Student: The target is a dynein light chain from Clupeocephala: MAETVDGKKEDADYKRVQSFPLIRHTDMPEEMRVETMELCVTACEKFASNNESAAKMIKESMDKKFGSSWHVVIGEGFGFEVSHEVKNLLYMFFGGSLAVCVWKCS

The starting binder is a nanobody: QLQLQESGPGLVKPSETLSLTCTVSGGSISSKGEWWGWIRQPPGKGLEWIGHIRRTGRAYYEPSLENRVTISVDTSKNQFSLKLSSVTAADTAVYYCARIDLWGDYDHRGQGTLVTVSS

Structure prediction before any mutation:
């Protein structure tokens, strides 16, 4: 796990990680990762207790914006390994424990 | 070159509301993928997270402060603000505003402003 460490930041970043959405891994270009992150956060906030609804919103929006076919998994404590189109994977945390994995694979 | 500058009164009476503003220049507070936060450092102590806010107005706060703190954003003035109510001497600190990136790093921080709570 790549954590932000005291020596580089000098701040109380451990509290940030507990309450703040963070990208853990992505191969998306910068503009795409910003758009995708905003969408994932918006969906998780809108459907805070319904991961299925959040995932549906993310998938439908990604299909519209970036073409089919996108796939989404949201949950806690899962591992994953997927084949995906290059530059079309984003893996992030929301609220410290909820993970969101979004990828394109036709 | 992005710059953040804190402003507000340096002295606040006990039981009143501490109010600070962060003015952002060289960048836009409305940019996607970024969050705007407040941290503080009490005398002789480490940094403490207060909270942060998204460009949409959604705010997140340190649980121990949640009932006394409000963070707001004013995109038309390119500013965000902190209000901390019912202050005591324990709220005396250097207050900093900061930008938080997608990776959770504070990549820009203001110079800080000392706020003293005293009669």
């Amino acid at each position: 796990m790549a954590e932000t460490v005291d020596g580089k930041k000098e701040d109380a970043d451990y509290k940030r990680v507990q309450s703040f959405p963070l990208i853990r891994h992505t191969d998306m270009p910068e503009e795409m990762r910003v758009e995708t992150m905003e969408l994932c956060v918006t969906a998780c906030e809108k459907f805070a207790s319904n991961n299925e609804s959040a995932a549906k919103m993310i998938k439908e929006s990604m299909d519209k914006k970036f073409g089919s076919s996108w796939h989404v998994v949201i949950g806690e404590g899962f591992g994953f390994e997927v084949s995906h189109e290059v530059k079309n994977l984003l893996y992030m945390f929301f609220g410290g424990s909820l993970a969101v994995c979004v990828w394109k694979c036709s | 070159q992005l710059q953040l500058q804190e402003s507000g009164p340096g002295l606040v009476k006990p039981s009143e509301t501490l109010s600070l503003t962060c003015t952002v220049s060289g960048g836009s507070i409305s940019s996607k993928g970024e969050w705007w936060g407040w941290i503080r450092q009490p005398p002789g102590k480490g940094l403490e997270w207060i909270g942060h806010i998204r460009r949409t107005g959604r705010a997140y706060y340190e649980p121990s402060l949640e009932n006394r703190v409000t963070i707001s954003v004013d995109t038309s003035k390119n500013q965000f603000s902190l209000k901390l109510s019912s202050v005591t001497a324990a709220d005396t600190a250097v207050y900093y505003c900061a930008r938080i990136d997608l990776w959770g790093d504070y990549d820009h921080r203001g110079q800080g402003t000392l706020v003293t709570v005293s009669s």

What is the site like?

Tutor: It is largely helical. The target offers acidic Glu35, Glu38 and Glu45, basic Lys15 and Arg16, and a hydrophobic patch around Phe20, Pro21 and Met37. All structures and binding outcomes here are computed predictions, not measurements. Numbering runs sequentially along each chain, without an antibody scheme.

Each step makes swaps in the parent sequence, meaning the best binder so far, and is compared with it. The starting binder cannot be placed reliably on the target.

Student: Does swapping isoleucine 100 to aspartate and aspartate 105 to glutamate, both in CDR3, weaken or strengthen binding?

Tutor: It weakens predicted binding. A hydrophobic side chain becomes charged and an acidic one lengthens, but without a dependable pose, neither can be blamed.

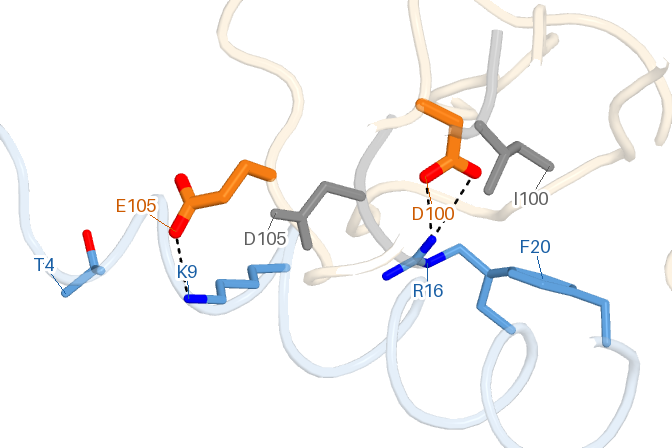
Isoleucine 100 to aspartate and aspartate 105 to glutamate, with old side chains gray, new ones orange, and target residues, including Arg16 and Phe20, blue. The close-ups each come from a single predicted structure, whose polar contacts are dashed; only those that persist from model to model count as bonds in the text.

Student: How would you classify arginine 58 to serine in CDR2, with leucine 102 to valine in CDR3?

Tutor: Neutral for predicted affinity. Both side chains shrink, the placement remains uncertain, and the parent sequence stays.

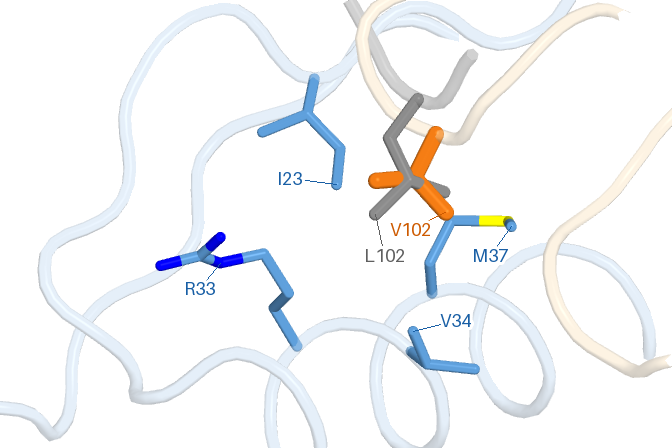
Leucine 102 to valine, with target Ile23, Arg33, Val34 and Met37.

Student: Could isoleucine 100 to methionine boost binding?

Tutor: No, binding is expected to fall. Methionine is also hydrophobic, but unbranched and more flexible, so shape may matter here. There are no trustworthy contacts to confirm that.

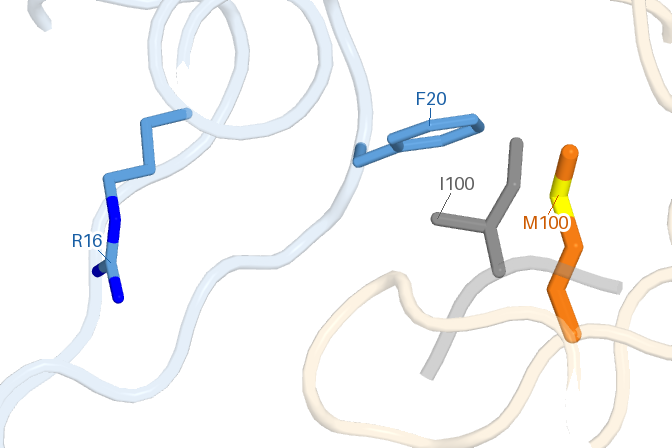
Isoleucine 100 to methionine, with target Arg16 and Phe20.

Student: Categorise tryptophan 35 to phenylalanine in CDR1, with tyrosine 106 to isoleucine in CDR3.

Tutor: Affinity-neutral, as modelled, and not kept. With neither version settled on the target, this says little about what the two aromatic residues can do.

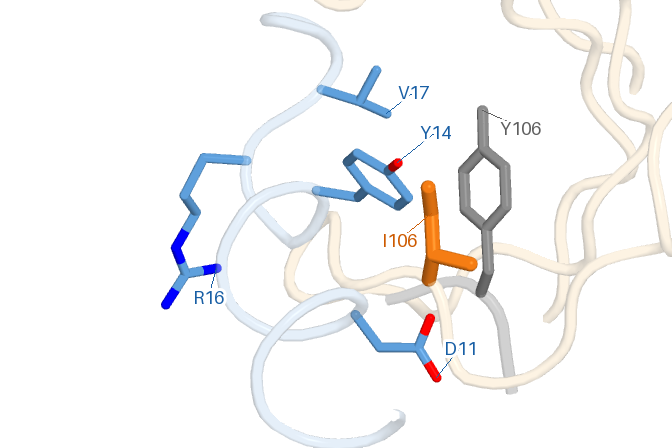
Tyrosine 106 to isoleucine, with target Tyr14, Arg16 and Val17.

Student: With lysine 32 to asparagine in CDR1 and leucine 102 to tyrosine, is binding tighter or looser?

Tutor: Looser, by prediction. One swap removes a charge and the other adds a ring, but the geometry is too uncertain to explain the drop.

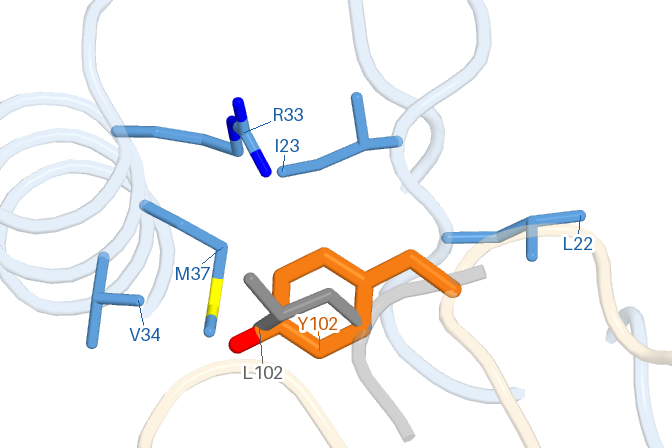
Leucine 102 to tyrosine, with target Ile23, Arg33, Val34 and Met37.

Student: Does arginine 55 to leucine in CDR2, with isoleucine 100 to asparagine, weaken or strengthen binding?

Tutor: It weakens computed binding, again without a clear pose. Aspartate, methionine and asparagine at 100 all appear in poorer variants, which suggests isoleucine suits that position.

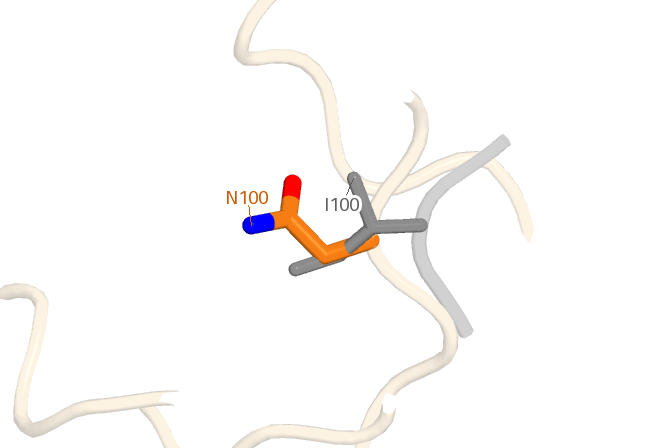
Isoleucine 100 to asparagine, with the old binder laid onto the new pose and no target residue near enough to draw.

Student: Classify arginine 58 to serine together with leucine 102 to lysine.

Tutor: Strongly enhancing, in the prediction, and this becomes the parent sequence. The previously unplaced binder now adopts a well-defined pose. Its Ser58 hydrogen-bonds to target Glu45, a natural pairing of hydroxyl and carboxylate. Its Lys102 lies near target Arg33, where like charges hardly explain a gain. Ser58 brings no improvement alongside Val102, so the credit stays with the pair.

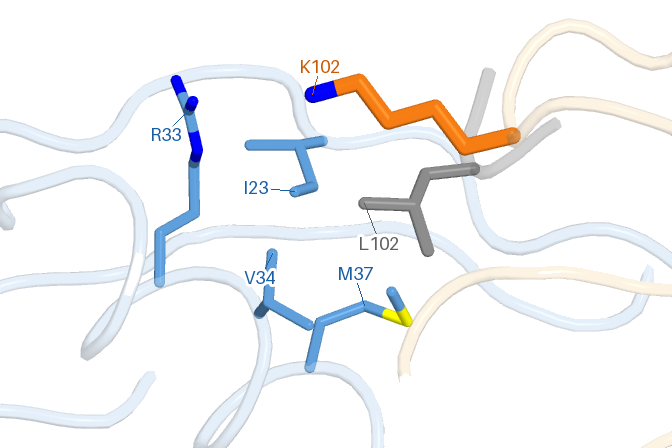
Leucine 102 to lysine, with target Ile23, Arg33, Val34 and Met37.

Student: Could tryptophan 35 to phenylalanine, with lysine 102 back to leucine, boost binding?

Tutor: No, predicted binding drops. Leu102 escapes the like-charge pairing, nestles against target Ile23, Arg33, Val34 and Met37, and forms a backbone hydrogen bond with that isoleucine. But where Trp35 covers target Phe20, Pro21 and Met37, Phe35 reaches only the proline. The binder also shifts, and its His52 loses a hydrogen bond to target Ser19. Such losses may outweigh the new packing.

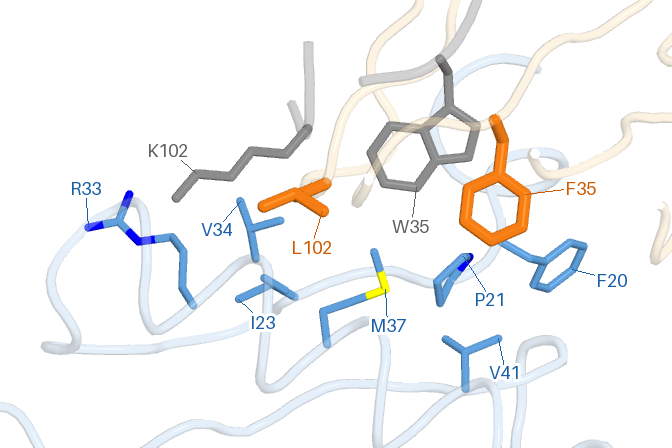
Lysine 102 to leucine and tryptophan 35 to phenylalanine, with target Phe20, Pro21, Ile23, Arg33 and Met37.

Student: How do you categorise lysine 102 to phenylalanine alone?

Tutor: Affinity-neutral, as computed, so Lys102 stays. The ring rests against target Pro21, Met37 and Glu38, and the charge near target Arg33 is gone. Better-looking contacts need not mean a better design.

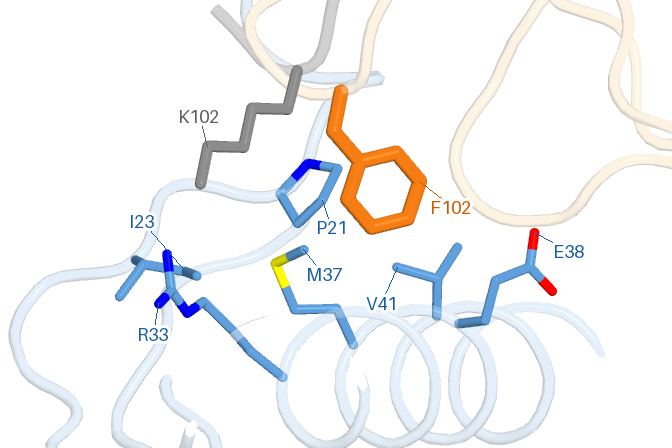
Lysine 102 to phenylalanine, with target Pro21, Arg33, Met37 and Glu38.

Student: Is binding tighter or looser with arginine 54 to glycine in CDR2 and glycine 104 to leucine in CDR3?

Tutor: It is predicted to be far looser, with no reliable pose. Arg54 normally forms salt bridges with target Glu38 and Glu45, hydrogen-bonds to target Thr42 and lies against target Val41. Glycine has no side chain for any of that. Leucine might also disturb the backbone hydrogen bond between Gly104 and target Arg16, so either swap could be responsible.

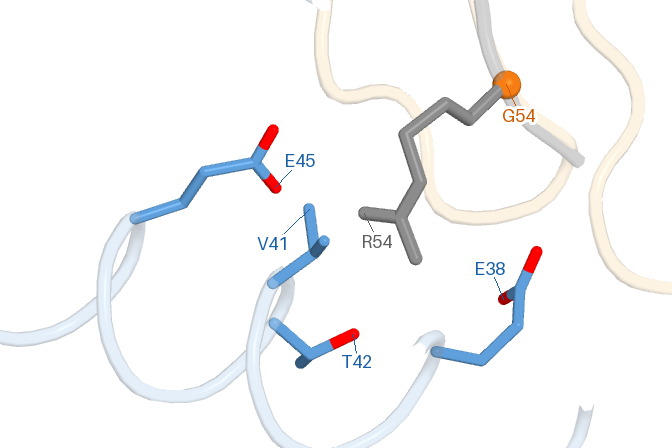
Arginine 54 to glycine, laid onto the earlier pose, with target Glu38, Val41, Thr42 and Glu45.

Student: Does tyrosine 60 to leucine in CDR2, with tryptophan 103 to phenylalanine in CDR3, weaken or strengthen binding?

Tutor: It greatly weakens modelled binding. Leu60 still touches target Ser19 but lacks the hydroxyl for tyrosine's hydrogen bond to target Glu45. Trp103 has no consistent partner, and Phe103 only grazes target Arg16. That casts suspicion on position 60 without isolating it.

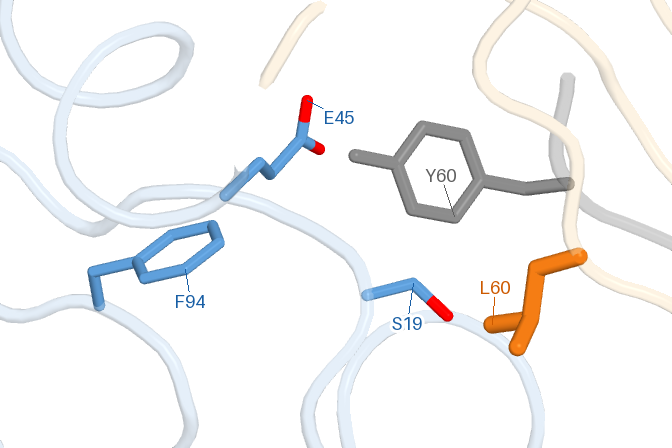
Tyrosine 60 to leucine, with target Ser19, Glu45 and Phe94.

Student: Is threonine 56 to asparagine, in CDR2, enhancing, neutral or detrimental?

Tutor: Detrimental to predicted affinity. Threonine brushes target Thr42, while asparagine brushes target Thr42 and Glu45. Such faint contacts leave the loss unexplained.

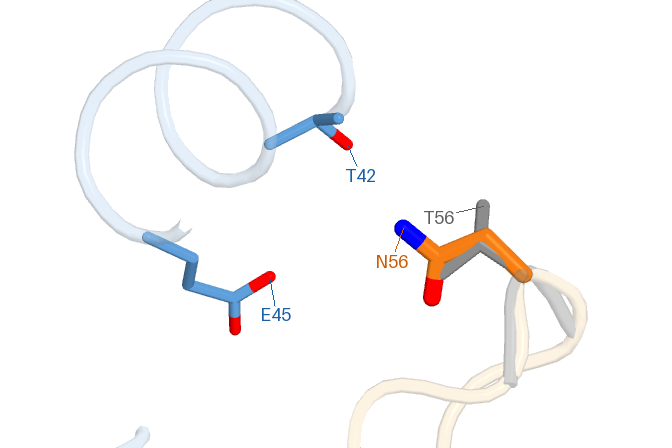
Threonine 56 to asparagine, with target Thr42 and Glu45.

Student: Could lysine 32 to arginine, with lysine 102 to leucine, boost binding?

Tutor: No, expected binding falls sharply and the pose becomes uncertain. In the parent sequence, Lys32 lies along target Glu35 and Glu38, forming a salt bridge with the former, despite target Lys65 nearby. Arginine keeps the charge but has a broader tip that may fit poorly. The loss of Lys102 could also contribute.

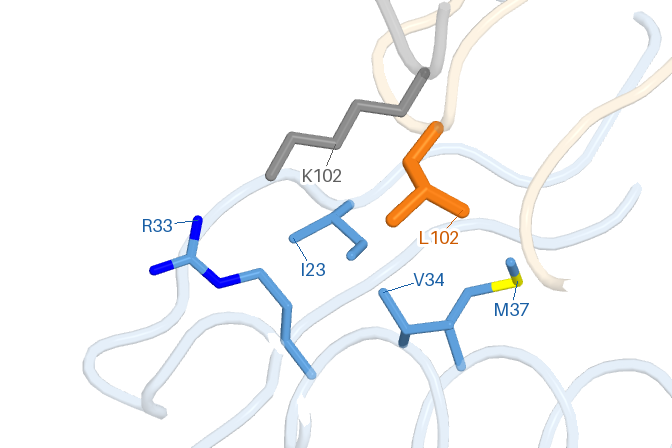
Lysine 102 to leucine, with target Ile23, Arg33, Val34 and Met37.

Student: Categorise glycine 33 to histidine, in CDR1.

Tutor: Strongly affinity-reducing, by prediction. The Gly33 backbone hydrogen-bonds to target Glu38, whereas the variant has no settled placement. Such a close approach may leave no room for a side chain, or the loop may need glycine's unusual backbone angles.

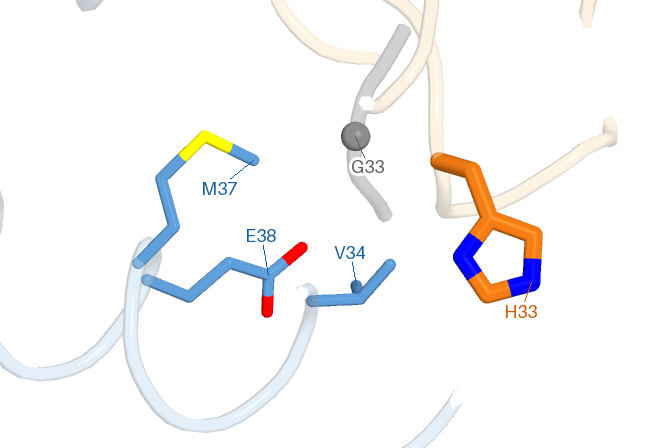
Glycine 33 to histidine, with target Val34, Met37 and Glu38.

Student: Does tryptophan 35 to valine, with tyrosine 106 to leucine, give tighter or looser binding?

Tutor: Much looser, as modelled, and the pose is no longer dependable. Valine is probably too small to replace tryptophan across the target's hydrophobic patch. Tyr106 only skims target Arg16, though its share of the loss cannot be separated.

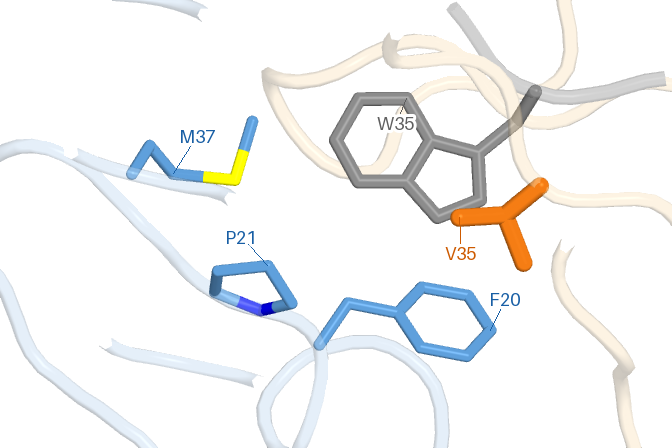
Tryptophan 35 to valine, with target Phe20, Pro21 and Met37.

Student: Does glycine 33 to asparagine, with lysine 102 to tyrosine, weaken or strengthen binding?

Tutor: It weakens predicted binding severely, leaving no credible pose. Since position 102 tolerates phenylalanine and histidine alone at 33 is damaging, the likelier cause is losing the glycine beside target Glu38.

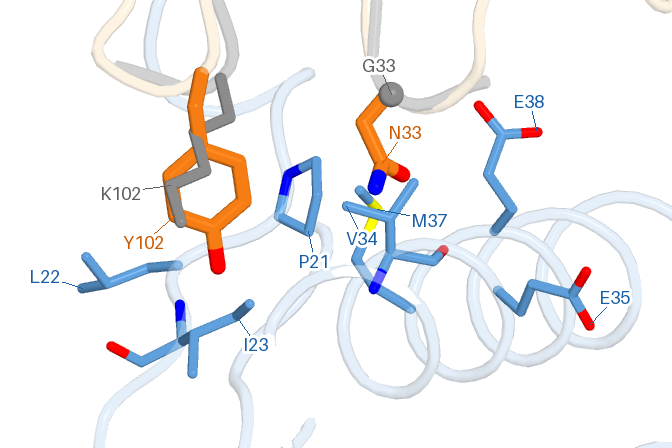
Glycine 33 to asparagine and lysine 102 to tyrosine, laid onto the earlier pose, with target Pro21, Ile23, Val34 and Glu38.

Student: Classify tryptophan 35 to phenylalanine and tyrosine 106 to isoleucine on the current parent sequence.

Tutor: Detrimental, in the prediction. Phe35 retains target Pro21 and Met37 but loses target Phe20, and Ile106 meets target Tyr14 in place of Arg16. The binder shifts, gaining contacts with target Val17 and Ile23 while its His52 and Tyr60 leave target Ser19. The same pair is neutral in the starting binder, perhaps because there is no defined interface to disrupt.

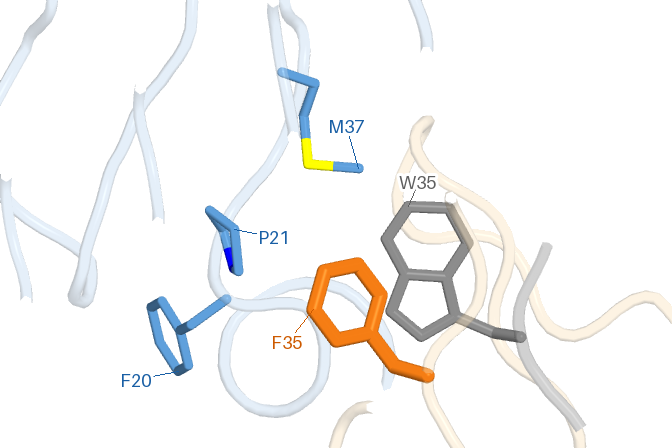
Tryptophan 35 to phenylalanine, with target Phe20, Pro21 and Met37.

Student: Could glutamate 34 to tyrosine, in CDR1, boost binding?

Tutor: Yes, predicted binding rises greatly, and this becomes the parent sequence. Both residues make only glancing contact with target Glu38, while elsewhere binder Tyr106 gains a hydrogen bond to target Arg16. Removing a negative charge beside an acidic helix may relieve repulsion, but direct contacts show little reason for so large a gain.

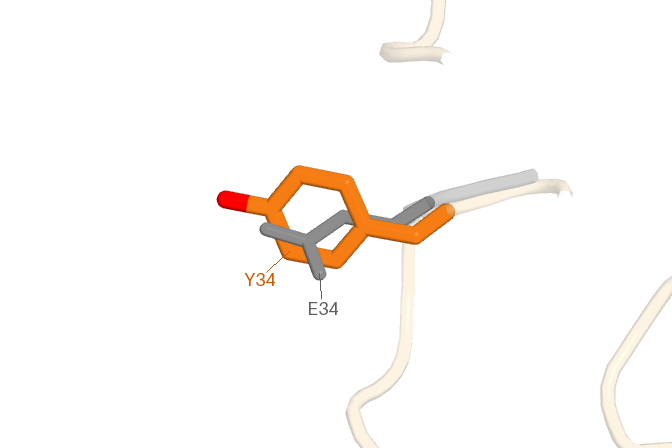
Glutamate 34 to tyrosine, with no target residue near enough to draw.

Student: With tyrosine 60 to leucine alone, is binding tighter or looser?

Tutor: Far looser, as computed. Contact with target Ser19 survives, but the hydrogen bond to target Glu45 disappears. The binder shifts, and its framework loses contacts too: Glu62 with target Ala12, and Pro63 and Glu66 with target Lys15. This isolates Tyr60, which seems to hold the binder's orientation.

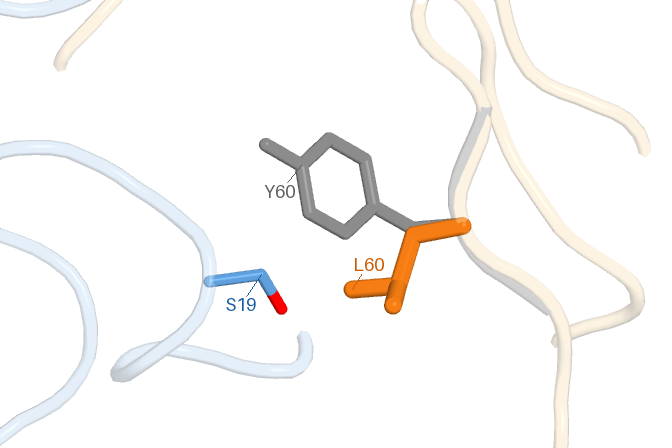
Tyrosine 60 to leucine, with target Ser19 and the old binder laid onto the new pose.

Student: Which design is best overall?

Tutor: The one carrying glutamate 34 to tyrosine, arginine 58 to serine and leucine 102 to lysine, predicted to bind far better than the start: QLQLQESGPGLVKPSETLSLTCTVSGGSISSKGYWWGWIRQPPGKGLEWIGHIRRTGSAYYEPSLENRVTISVDTSKNQFSLKLSSVTAADTAVYYCARIDKWGDYDHRGQGTLVTVSS

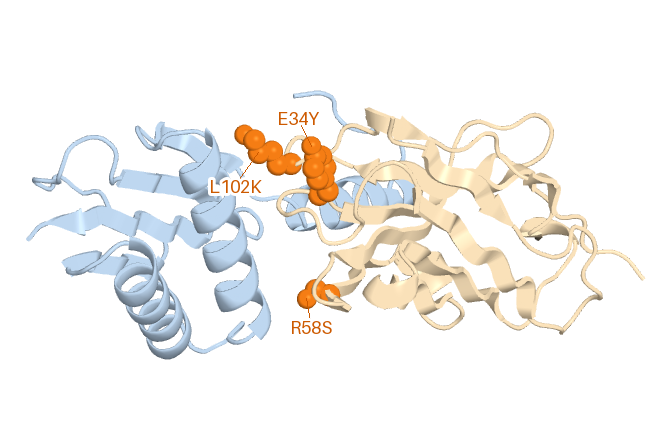
The final complex, with the target pale blue, the binder pale orange, and side chains that differ from the start as orange spheres.

Student: What does this target want from a binder?

Tutor: The predictions favor positive charges and hydrogen-bond donors facing its acidic helix. Binder Lys32, Arg54 and Arg55 supply salt bridges, while Ser58 and especially Tyr60 offer hydroxyls to target Glu45. Nearby, they favor glycine at binder position 33 and tyrosine over glutamate at 34.

The hydrophobic patch suits a large aromatic at binder position 35, with Ile100 and His52 also against target Phe20. On the basic side, binder Glu66 pairs with target Lys15, and Gly104 and Tyr106 hydrogen-bond to target Arg16. Binder position 102 accepts lysine or phenylalanine.

The predictions argue against adding a side chain at 33, or placing leucine at 60 or asparagine at 56. Less directly, because those swaps come paired with others, they also argue against shrinking Trp35 or removing Arg54.